# Substitutions in an antibody Fv modelled against a DUF7241 domain-containing protein

The target was a DUF7241 domain-containing protein.

Target sequence: MSDADTARRNGWTVGTRLASDEGRGETIIEITAIGEEHVLAKTISHAGRPAPYGESLWTFVCRDWREVPR

Starting Fv, with heavy (HC) and light (LC) chains each numbered sequentially: VH: EVQLVQSGAEVKKPGASVKVSCKASGYTFTRYGISWVRQAPGQRLEWMGYIMIILGTTKYNEKFTGRVTITRDTSASTAYMELSSLRSEDTAVYYCARTIPGTGDGKGGLMDYWGQGTLVTVSS VL: DIQMTQSPSSLSASVGDRVTITCRASQDISPFLNWYQQKPGKAPKLLLYYADYLESGVPSRFSGSGSGTDYTLTISSLQPEDFATYFCQQSNSLPKTFGGGTKVEIK

The two are predicted to dock like this:
């Protein structure tokens, strides 16, 4: 299952914000594009601090991602 | 407690291969990757590659083109690094490190817990 | 490959001194710069990640700063257990690359 398939299965669209914790505090990202196989997202915050790192290809499979409000 | 325990020291001749194991415990193995990093005497650390455990997908430093193979056995919570066609320049301490998976385009990938290291000596 | 240049390569300091170590990348890596401590015969230990996030369990006398190509590790008041080699590592691009290290020695 691709990352884009994961997004579609969960009903995530462009503008959806997702949170996960990789063991060092919560990371919040925002989906900016959903392609055939890949998802682009930008980082919004990490560990409670603004983290406006640009768009990257995100992989969802290793973490539990949940939708969060804007 | 997160632990990465590596196999013991190896002495090899040029042209041989070595396979170093890295047994993980204290965390969910499939939620992380494993990176391999070596340090030759008096030299800086050198990243060799990475495996995402859940998918088995790998990324390699092109410097080692064709000589390094990183694998895992999920049921044994163990990762492996095999380096072939050994040369004297490959004498180093080889480390495995638990890695928070980075983005698909290679950003991030934090190596937070490291194994004790495995000395590989290549001499004729 | 992104080249990482550390300065100084070694320094001598006394307990209580403020120590500053710099790291320069050959291109913008912001914020993907990590710092490690390594003692002889031991594996590296993560100190700071993504320029200025302090790893859990690392004393607050350690801090990081910088962006773009220039980064700094600061030890505000050097302690006996801080004599070690310190090195930076970029996680912006593959292959991941490390600085040459800075050895902090007893004066």
């Amino acid at each position: 299952m691709s990352d884009a398939d994961t997004a579609r299965r969960n009903g995530w669209t462009v503008g959806t914000r997702l949170a996960s914790d990789e063991g060092r505090g919560e990371t919040i990202i925002e989906i900016t594009a959903i392609g055939e196989e890949h998802v682009l997202a930008k980082t919004i915050s990490h560990a409670g601090r603004p983290a406006p790192y640009g768009e990257s290809l995100w992989t969802f499979v290793c973490r539990d991602w949940r939708e969060v409000p804007r | 407690e997160v632990q990465l325990v590596q196999s013991g020291a190896e002495v090899k001749k040029p042209g041989a291969s070595v396979k170093v194991s890295c047994k993980a415990s204290g965390y969910t193995f499939t939620r992380y990757g494993i990176s391999w990093v070596r340090q030759a005497p008096g030299q800086r650390l050198e990243w060799m590659g990475y495996i995402m455990i859940i998918l088995g997908t790998t990324k390699y430093n092109e410097k080692f083109t064709g000589r390094v193979t990183i694998t895992r056995d999920t049921s044994a919570s163990t990762a492996y690094m095999e380096l072939s066609s050994l040369r004297s320049e490959d004498t180093a301490v080889y480390y495995c490190a638990r890695t928070i998976p980075g983005t698909g385009d290679g950003k991030g990938g934090l190596m937070d817990y490291w194994g004790q290291g495995t000395l590989v000596t290549v001499s004729s | 490959d992104i080249q990482m240049t550390q300065s100084p390569s070694s320094l001598s300091a006394s307990v209580g001194d403020r120590v500053t170590i710099t790291c320069r990348a050959s291109q913008d890596i912001s914020p993907f710069l990590n710092w490690y401590q390594q003692k002889p015969g031991k594996a590296p230990k993560l100190l700071l990640y993504y320029a200025d996030y302090l790893e859990s369990g690392v004393p607050s006398r350690f801090s990081g700063s910088g962006s773009g190509t220039d980064y700094t590790l600061t030890i505000s008041s050097l302690q006996p257990e801080d004599f070690a080699t310190y090195f930076c590592q970029q996680s912006n691009s593959l292959p991941k690359t490390f600085g040459g290290g800075t050895k902090v020695e007893i004066k």

All structures and binding effects described here were predicted computationally, and none was measured experimentally.

## CDR-H3 and CDR-H2

In the HC Gly104Ile variant, the predicted hold on the target was stronger than in the starting design. The glycine, in CDR-H3, had formed a backbone-to-backbone hydrogen bond with target Leu57. Isoleucine kept this bond and added side-chain packing against target His38 and Leu57. Nearby, HC Thr103 gained contact with target Leu57, while HC Asp105 lost contact with target Ser56. The new side chain probably helped by covering surface that glycine could not reach. This variant became the baseline.

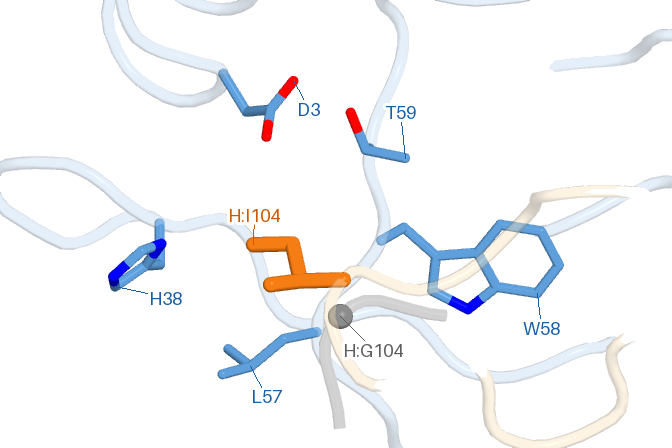
HC Gly104Ile, with the old residue in gray, the new side chain in orange and target Asp3, His38, Leu57, Trp58 and Thr59 in blue. In every panel, a dashed line is a polar contact in that particular model; only those that persist from model to model count as bonds in the text.

For HC Ile54Met, computed binding was about level with the baseline. The CDR-H2 isoleucine had rested against target Val61, whereas the more flexible methionine only grazed Val61 and Cys62. A new contact between HC Tyr32 and target Arg63 may have offset the looser fit. Isoleucine was retained.

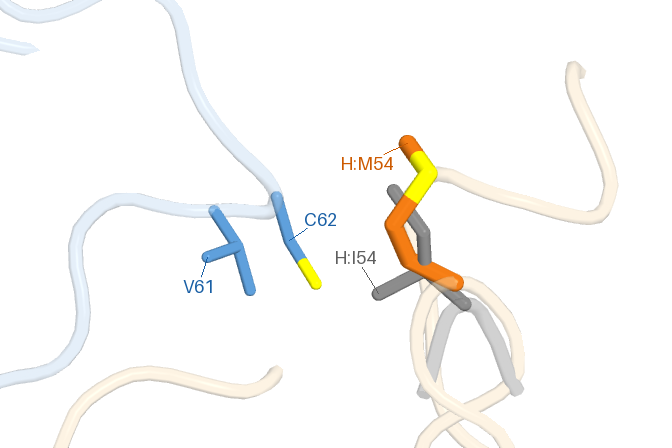
HC Ile54Met beside target Val61 and Cys62.

If HC Ile104Gln was introduced, binding was expected to stay about the same. Glutamine preserved both the backbone bond and the packing with target Leu57, and exchanged the packing on target His38 for hydrogen bonds to Asp3, His38 and Thr59. Polar groups must shed water to form such bonds, which may explain why they brought no net gain. The baseline kept isoleucine.

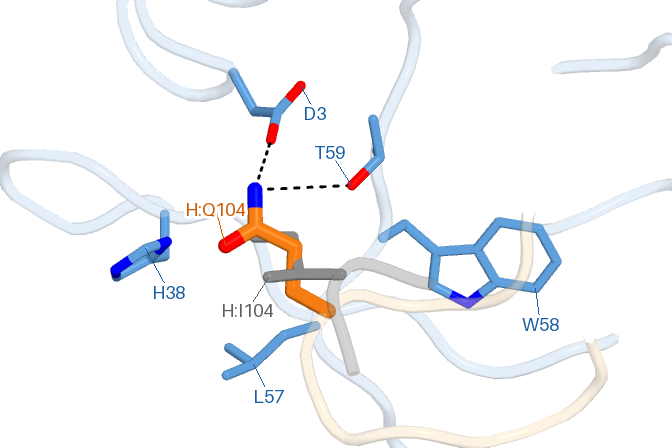
HC Ile104Gln with target Asp3, His38, Leu57, Trp58 and Thr59.

The next step concerned HC Pro101Tyr, which left predicted binding essentially unchanged. Like the CDR-H3 proline, tyrosine lay against target Cys62 and made a backbone hydrogen bond to target Arg63. It also reached target Thr59, and LC Tyr49 gained a hydrogen bond to target His46. The site appeared to accommodate an aromatic ring without benefiting from it, and the substitution was not kept.

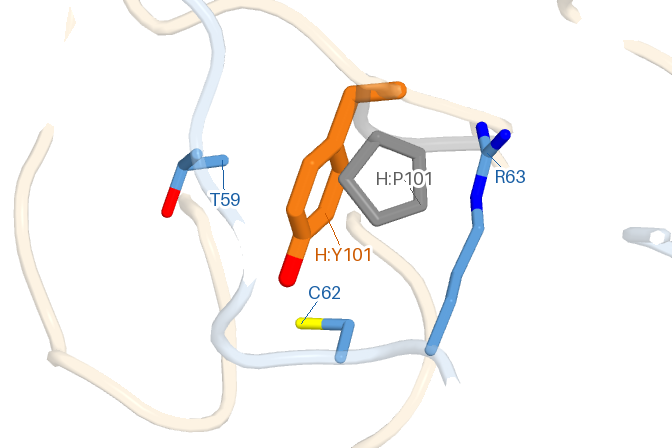
HC Pro101Tyr with target Thr59, Cys62 and Arg63.

When introduced into the baseline, HC Ile54Pro had little effect on modelled binding. Proline maintained the contact that isoleucine had made with target Val61 and extended it to Cys62. Together with the methionine result, this suggested that the patch accepted nonpolar side chains of quite different shapes. The baseline was unchanged.

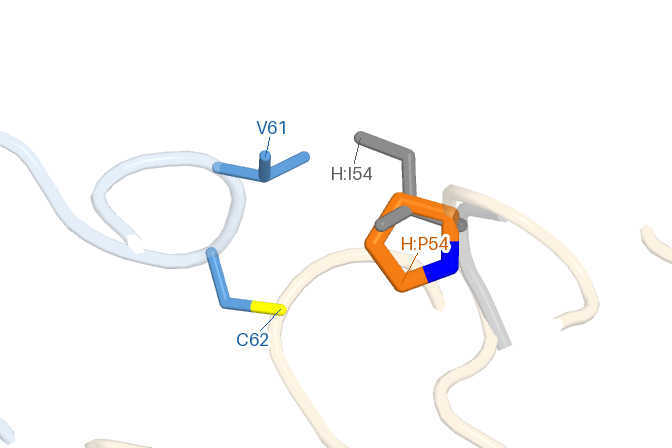
HC Ile54Pro beside target Val61 and Cys62.

## CDR-L2 and the base of CDR-H3

In the LC Tyr53Trp variant, the predicted hold on the target was weaker. The CDR-L2 tyrosine had hydrogen-bonded to the backbone of target His46 and packed against His46 and Arg49. Tryptophan lay against target Ala47 and Arg49 but lost both interactions with His46, and new packing between HC Pro101 and target Arg63 did not compensate. The larger ring, lacking a hydroxyl, probably could not reproduce the hydrogen-bonding geometry. Tyrosine was retained.

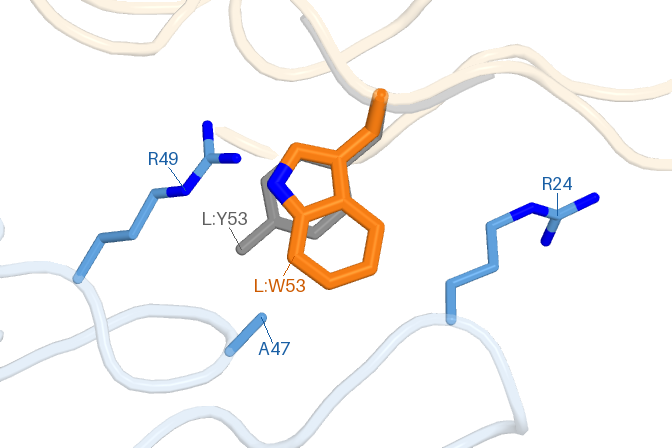
LC Tyr53Trp with target Arg24, Ala47 and Arg49, the previous binder being superimposed on the new pose.

For HC Asp112Tyr, computed binding was far lower. The aspartate, at the base of CDR-H3, had both packed against target Arg24 and formed a salt bridge with it. Tyrosine kept only the packing. Although the positive charge of HC Arg98 no longer lay near target Arg24, any relief from repulsion was apparently outweighed by the loss of the charge pair. The substitution was discarded.

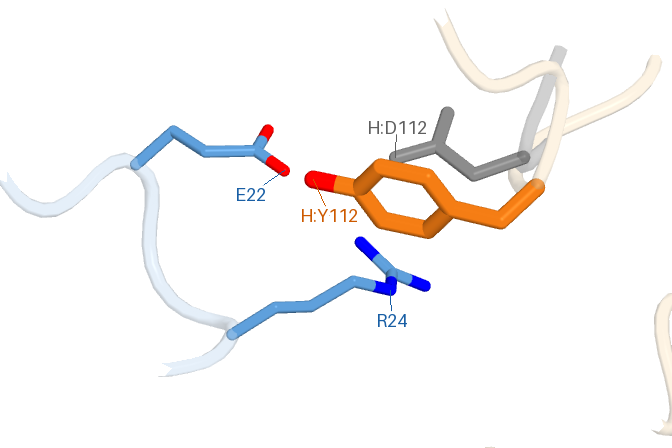
HC Asp112Tyr with target Glu22 and Arg24.

## Across the heavy-chain loops

If HC Thr30Met was introduced, binding was predicted to remain much the same. The CDR-H1 threonine had only brushed target Cys62, and methionine made no persistent contact with the target. A longer nonpolar side chain presumably offered little where it had no surface to cover. Threonine stayed in the baseline.

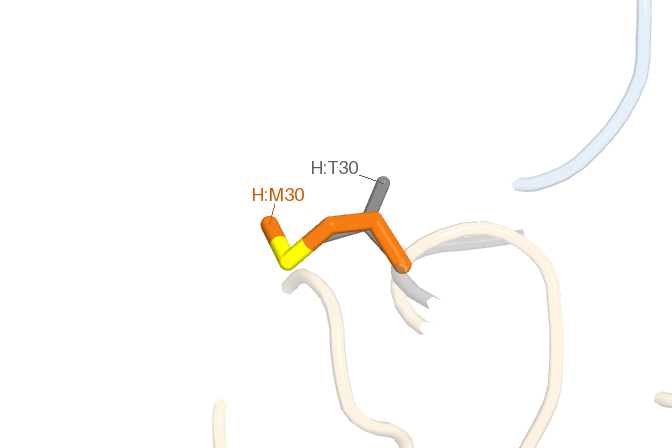
HC Thr30Met, with no target residue near enough to be drawn.

The following step examined HC Pro101Val, which improved predicted binding. Valine preserved the packing on target Cys62 and the backbone hydrogen bond to target Arg63, while HC Thr103 lost its contact with target Leu57. These contacts did not explain the gain. One possibility was that removing the proline ring let the loop settle more comfortably while keeping a compact nonpolar group in place. Valine joined HC Ile104 in the new baseline.

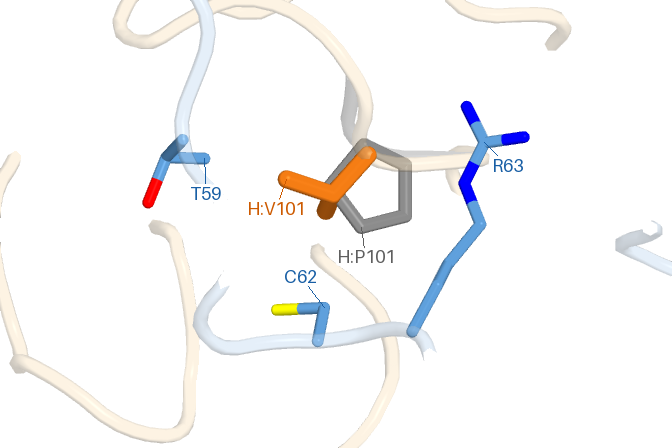
HC Pro101Val with target Thr59, Cys62 and Arg63.

When introduced into this baseline, HC Ile53Val had no appreciable effect on modelled binding. Unlike its CDR-H2 neighbours, this position made no sustained contact with the target as either isoleucine or valine. Shortening the side chain by one carbon thus removed nothing evident from the interface, and the substitution was not adopted.

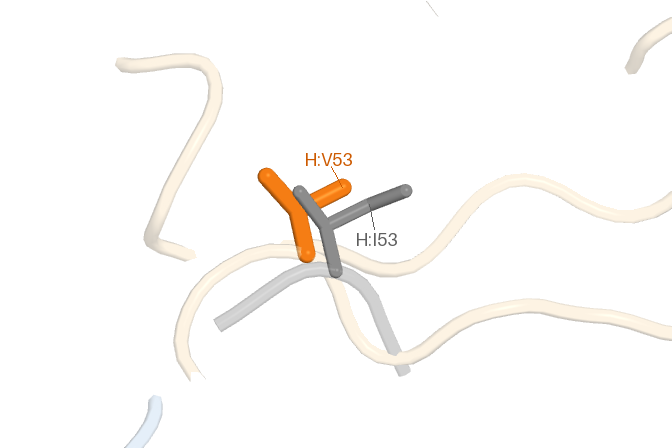
HC Ile53Val, with no target residue close enough to show.

## Along CDR-H3

In the HC Ile100Thr variant, the predicted hold on the target was essentially unchanged. Isoleucine had packed against target Glu22, whereas the smaller, more polar threonine made only glancing contact with Glu22 and Arg24. That packing therefore seemed to contribute little, perhaps because a charged residue offers limited nonpolar surface. Isoleucine was retained.

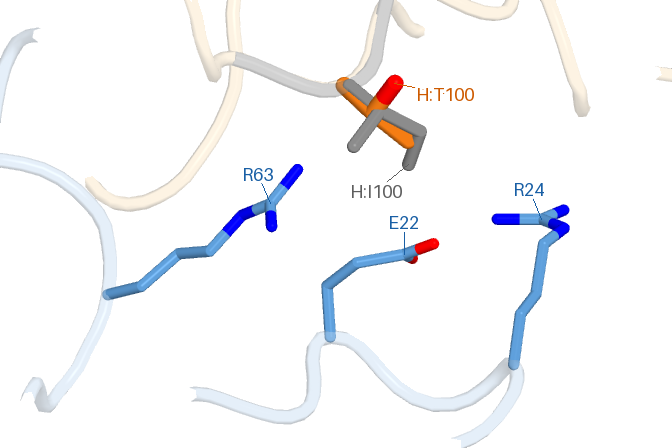
HC Ile100Thr with target Glu22, Arg24 and Arg63.

For HC Lys107Arg, computed binding held steady. Lysine had made no lasting contact, while arginine formed hydrogen bonds to the backbone of target Glu55 and to target Ser56. The guanidinium group is well suited to donating such bonds, but the cost of ordering and desolvating a long side chain may have cancelled their value. The baseline kept lysine.

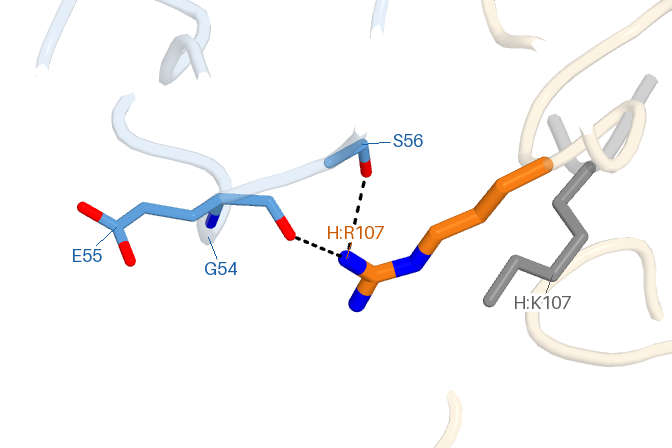
HC Lys107Arg with target Gly54, Glu55 and Ser56.

If HC Gly109Asp was introduced, binding was expected to stay about level. Neither residue engaged the target consistently, so the added carboxylate had no stable partner across the interface. HC Thr103 regained its contact with target Leu57 without evident benefit. The substitution was not carried forward.

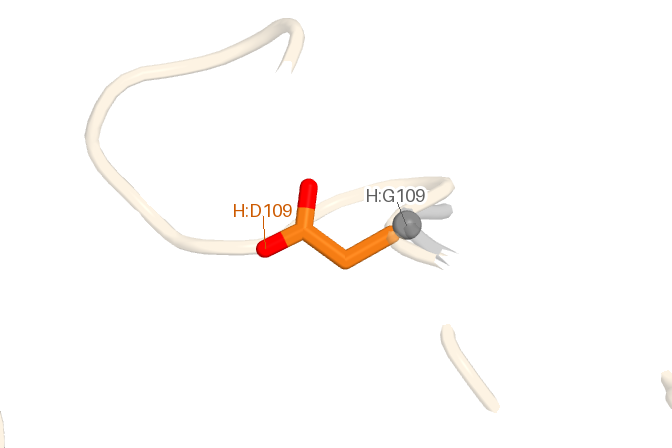
HC Gly109Asp, with no target residue within drawing range.

HC Gly106Leu was considered next, and it strengthened predicted binding. Neither glycine nor leucine made a persistent contact with the target, so direct contacts offered no explanation. Leucine allows fewer backbone conformations than glycine and might have steadied the loop that presented HC Thr103 and HC Ile104, although this remained conjecture. The variant became the baseline, carrying HC Val101, Ile104 and Leu106.

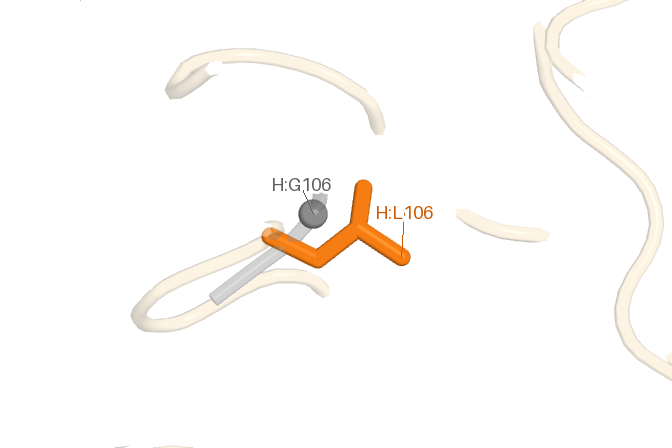
HC Gly106Leu, with no target residue near enough to be drawn.

When introduced into this baseline, HC Val101Gln impaired modelled binding. Glutamine lay against target Thr59 but gave up both the packing on Cys62 and the backbone hydrogen bond to Arg63. Elsewhere, HC Leu110 lost contact with target Arg24, and HC Asp112 no longer sat near the like charge of target Glu22. Size alone was an unlikely cause, since tyrosine had been tolerated here in an earlier baseline. More plausibly, the flexible polar amide suited target Cys62 poorly and shifted the loop. Valine was retained.

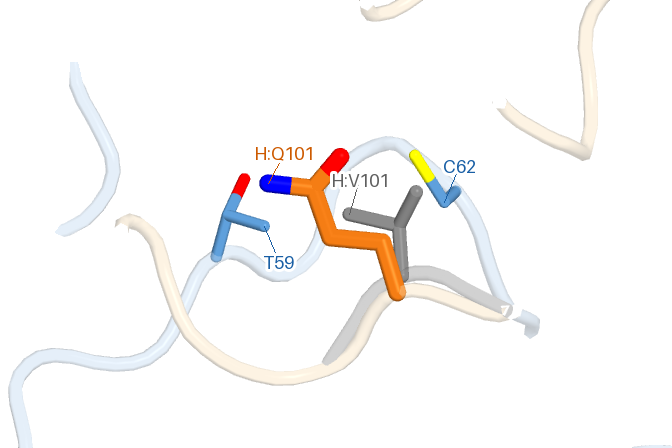
HC Val101Gln with target Thr59 and Cys62.

In the HC Tyr113Pro variant, the predicted hold on the target was about the same. Tyrosine had only skimmed target Arg24, and proline made no stable contact. HC Asp112 lost its packing on target Arg24 but kept the salt bridge. Like charges also moved apart, HC Arg98 from target Arg24 and HC Asp112 from target Glu22, so small losses and gains may have balanced. The baseline was unchanged.

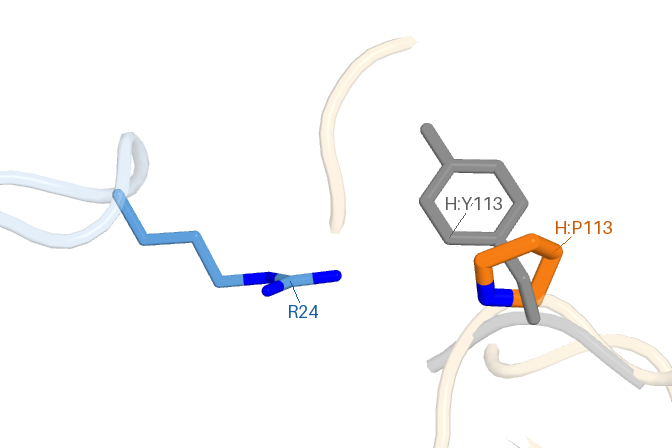
HC Tyr113Pro beside target Arg24.

For HC Ile100Thr, now tested with HC Leu106 present, computed binding was again steady. The packing of isoleucine against target Glu22 gave way to marginal contacts with target Glu22, Arg24 and Arg63. Agreement between the two backgrounds supported the inference that close packing here was dispensable. The substitution was not kept.

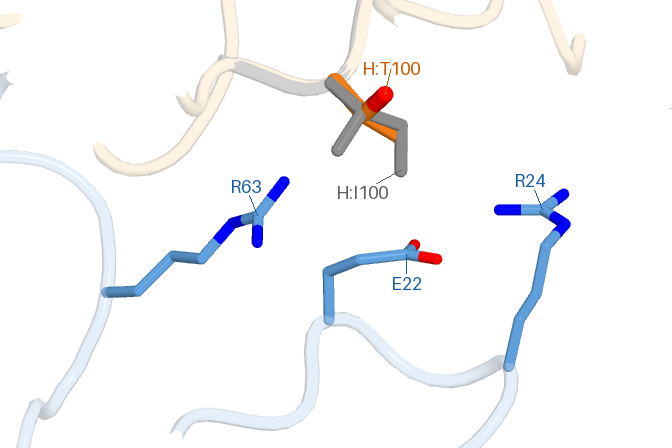
HC Ile100Thr near target Glu22, Arg24 and Arg63.

## The interface as a whole

The best design was HC Pro101Val + Gly104Ile + Gly106Leu, with all three substitutions in CDR-H3. Its predicted binding was far better than that of the starting Fv, and its interface was modelled with confidence.

Final sequence: VH: EVQLVQSGAEVKKPGASVKVSCKASGYTFTRYGISWVRQAPGQRLEWMGYIMIILGTTKYNEKFTGRVTITRDTSASTAYMELSSLRSEDTAVYYCARTIVGTIDLKGGLMDYWGQGTLVTVSS VL: DIQMTQSPSSLSASVGDRVTITCRASQDISPFLNWYQQKPGKAPKLLLYYADYLESGVPSRFSGSGSGTDYTLTISSLQPEDFATYFCQQSNSLPKTFGGGTKVEIK

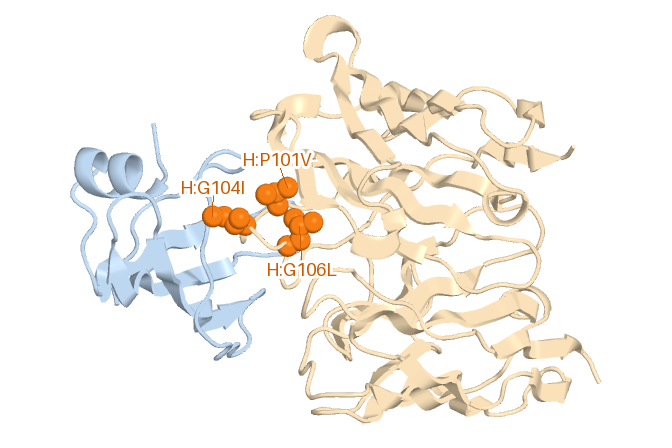
The final complex, with the target in pale blue, the binder in pale orange and the side chains of HC Pro101Val + Gly104Ile + Gly106Leu as orange spheres.

The predictions favored a CDR-H3 laid along target residues Ser56 to Arg63, with backbone hydrogen bonds from HC Ile104 to target Leu57, HC Gly102 to target Thr59 and HC Val101 to target Arg63. At HC position 104 they favored a side chain able to pack against target Leu57, with isoleucine and glutamine about equal. At HC position 101, compact nonpolar valine against target Cys62 was the best residue tried. Leucine was preferred to glycine at HC position 106, for reasons the contacts did not reveal.

Target arginines were met by acidic residues: Arg24 by HC Asp112 and LC Glu55, and Arg49 by LC Asp52. Conversely, HC Arg31 paired with target Asp64. Of these binder residues only HC Asp112 was varied, and the outcome strongly favored keeping its carboxylate. At LC position 53, the predictions favored tyrosine, which combined packing with a hydrogen bond to the backbone of target His46.

The substitutions to avoid, on this evidence, were those that removed the HC Asp112 salt bridge, put tryptophan at LC position 53 or drew HC position 101 away from target Cys62 and Arg63. HC positions 30, 53, 54, 100, 107, 109 and 113 tolerated the residues tried without gain, and extra hydrogen bonds alone were not enough to improve predicted binding.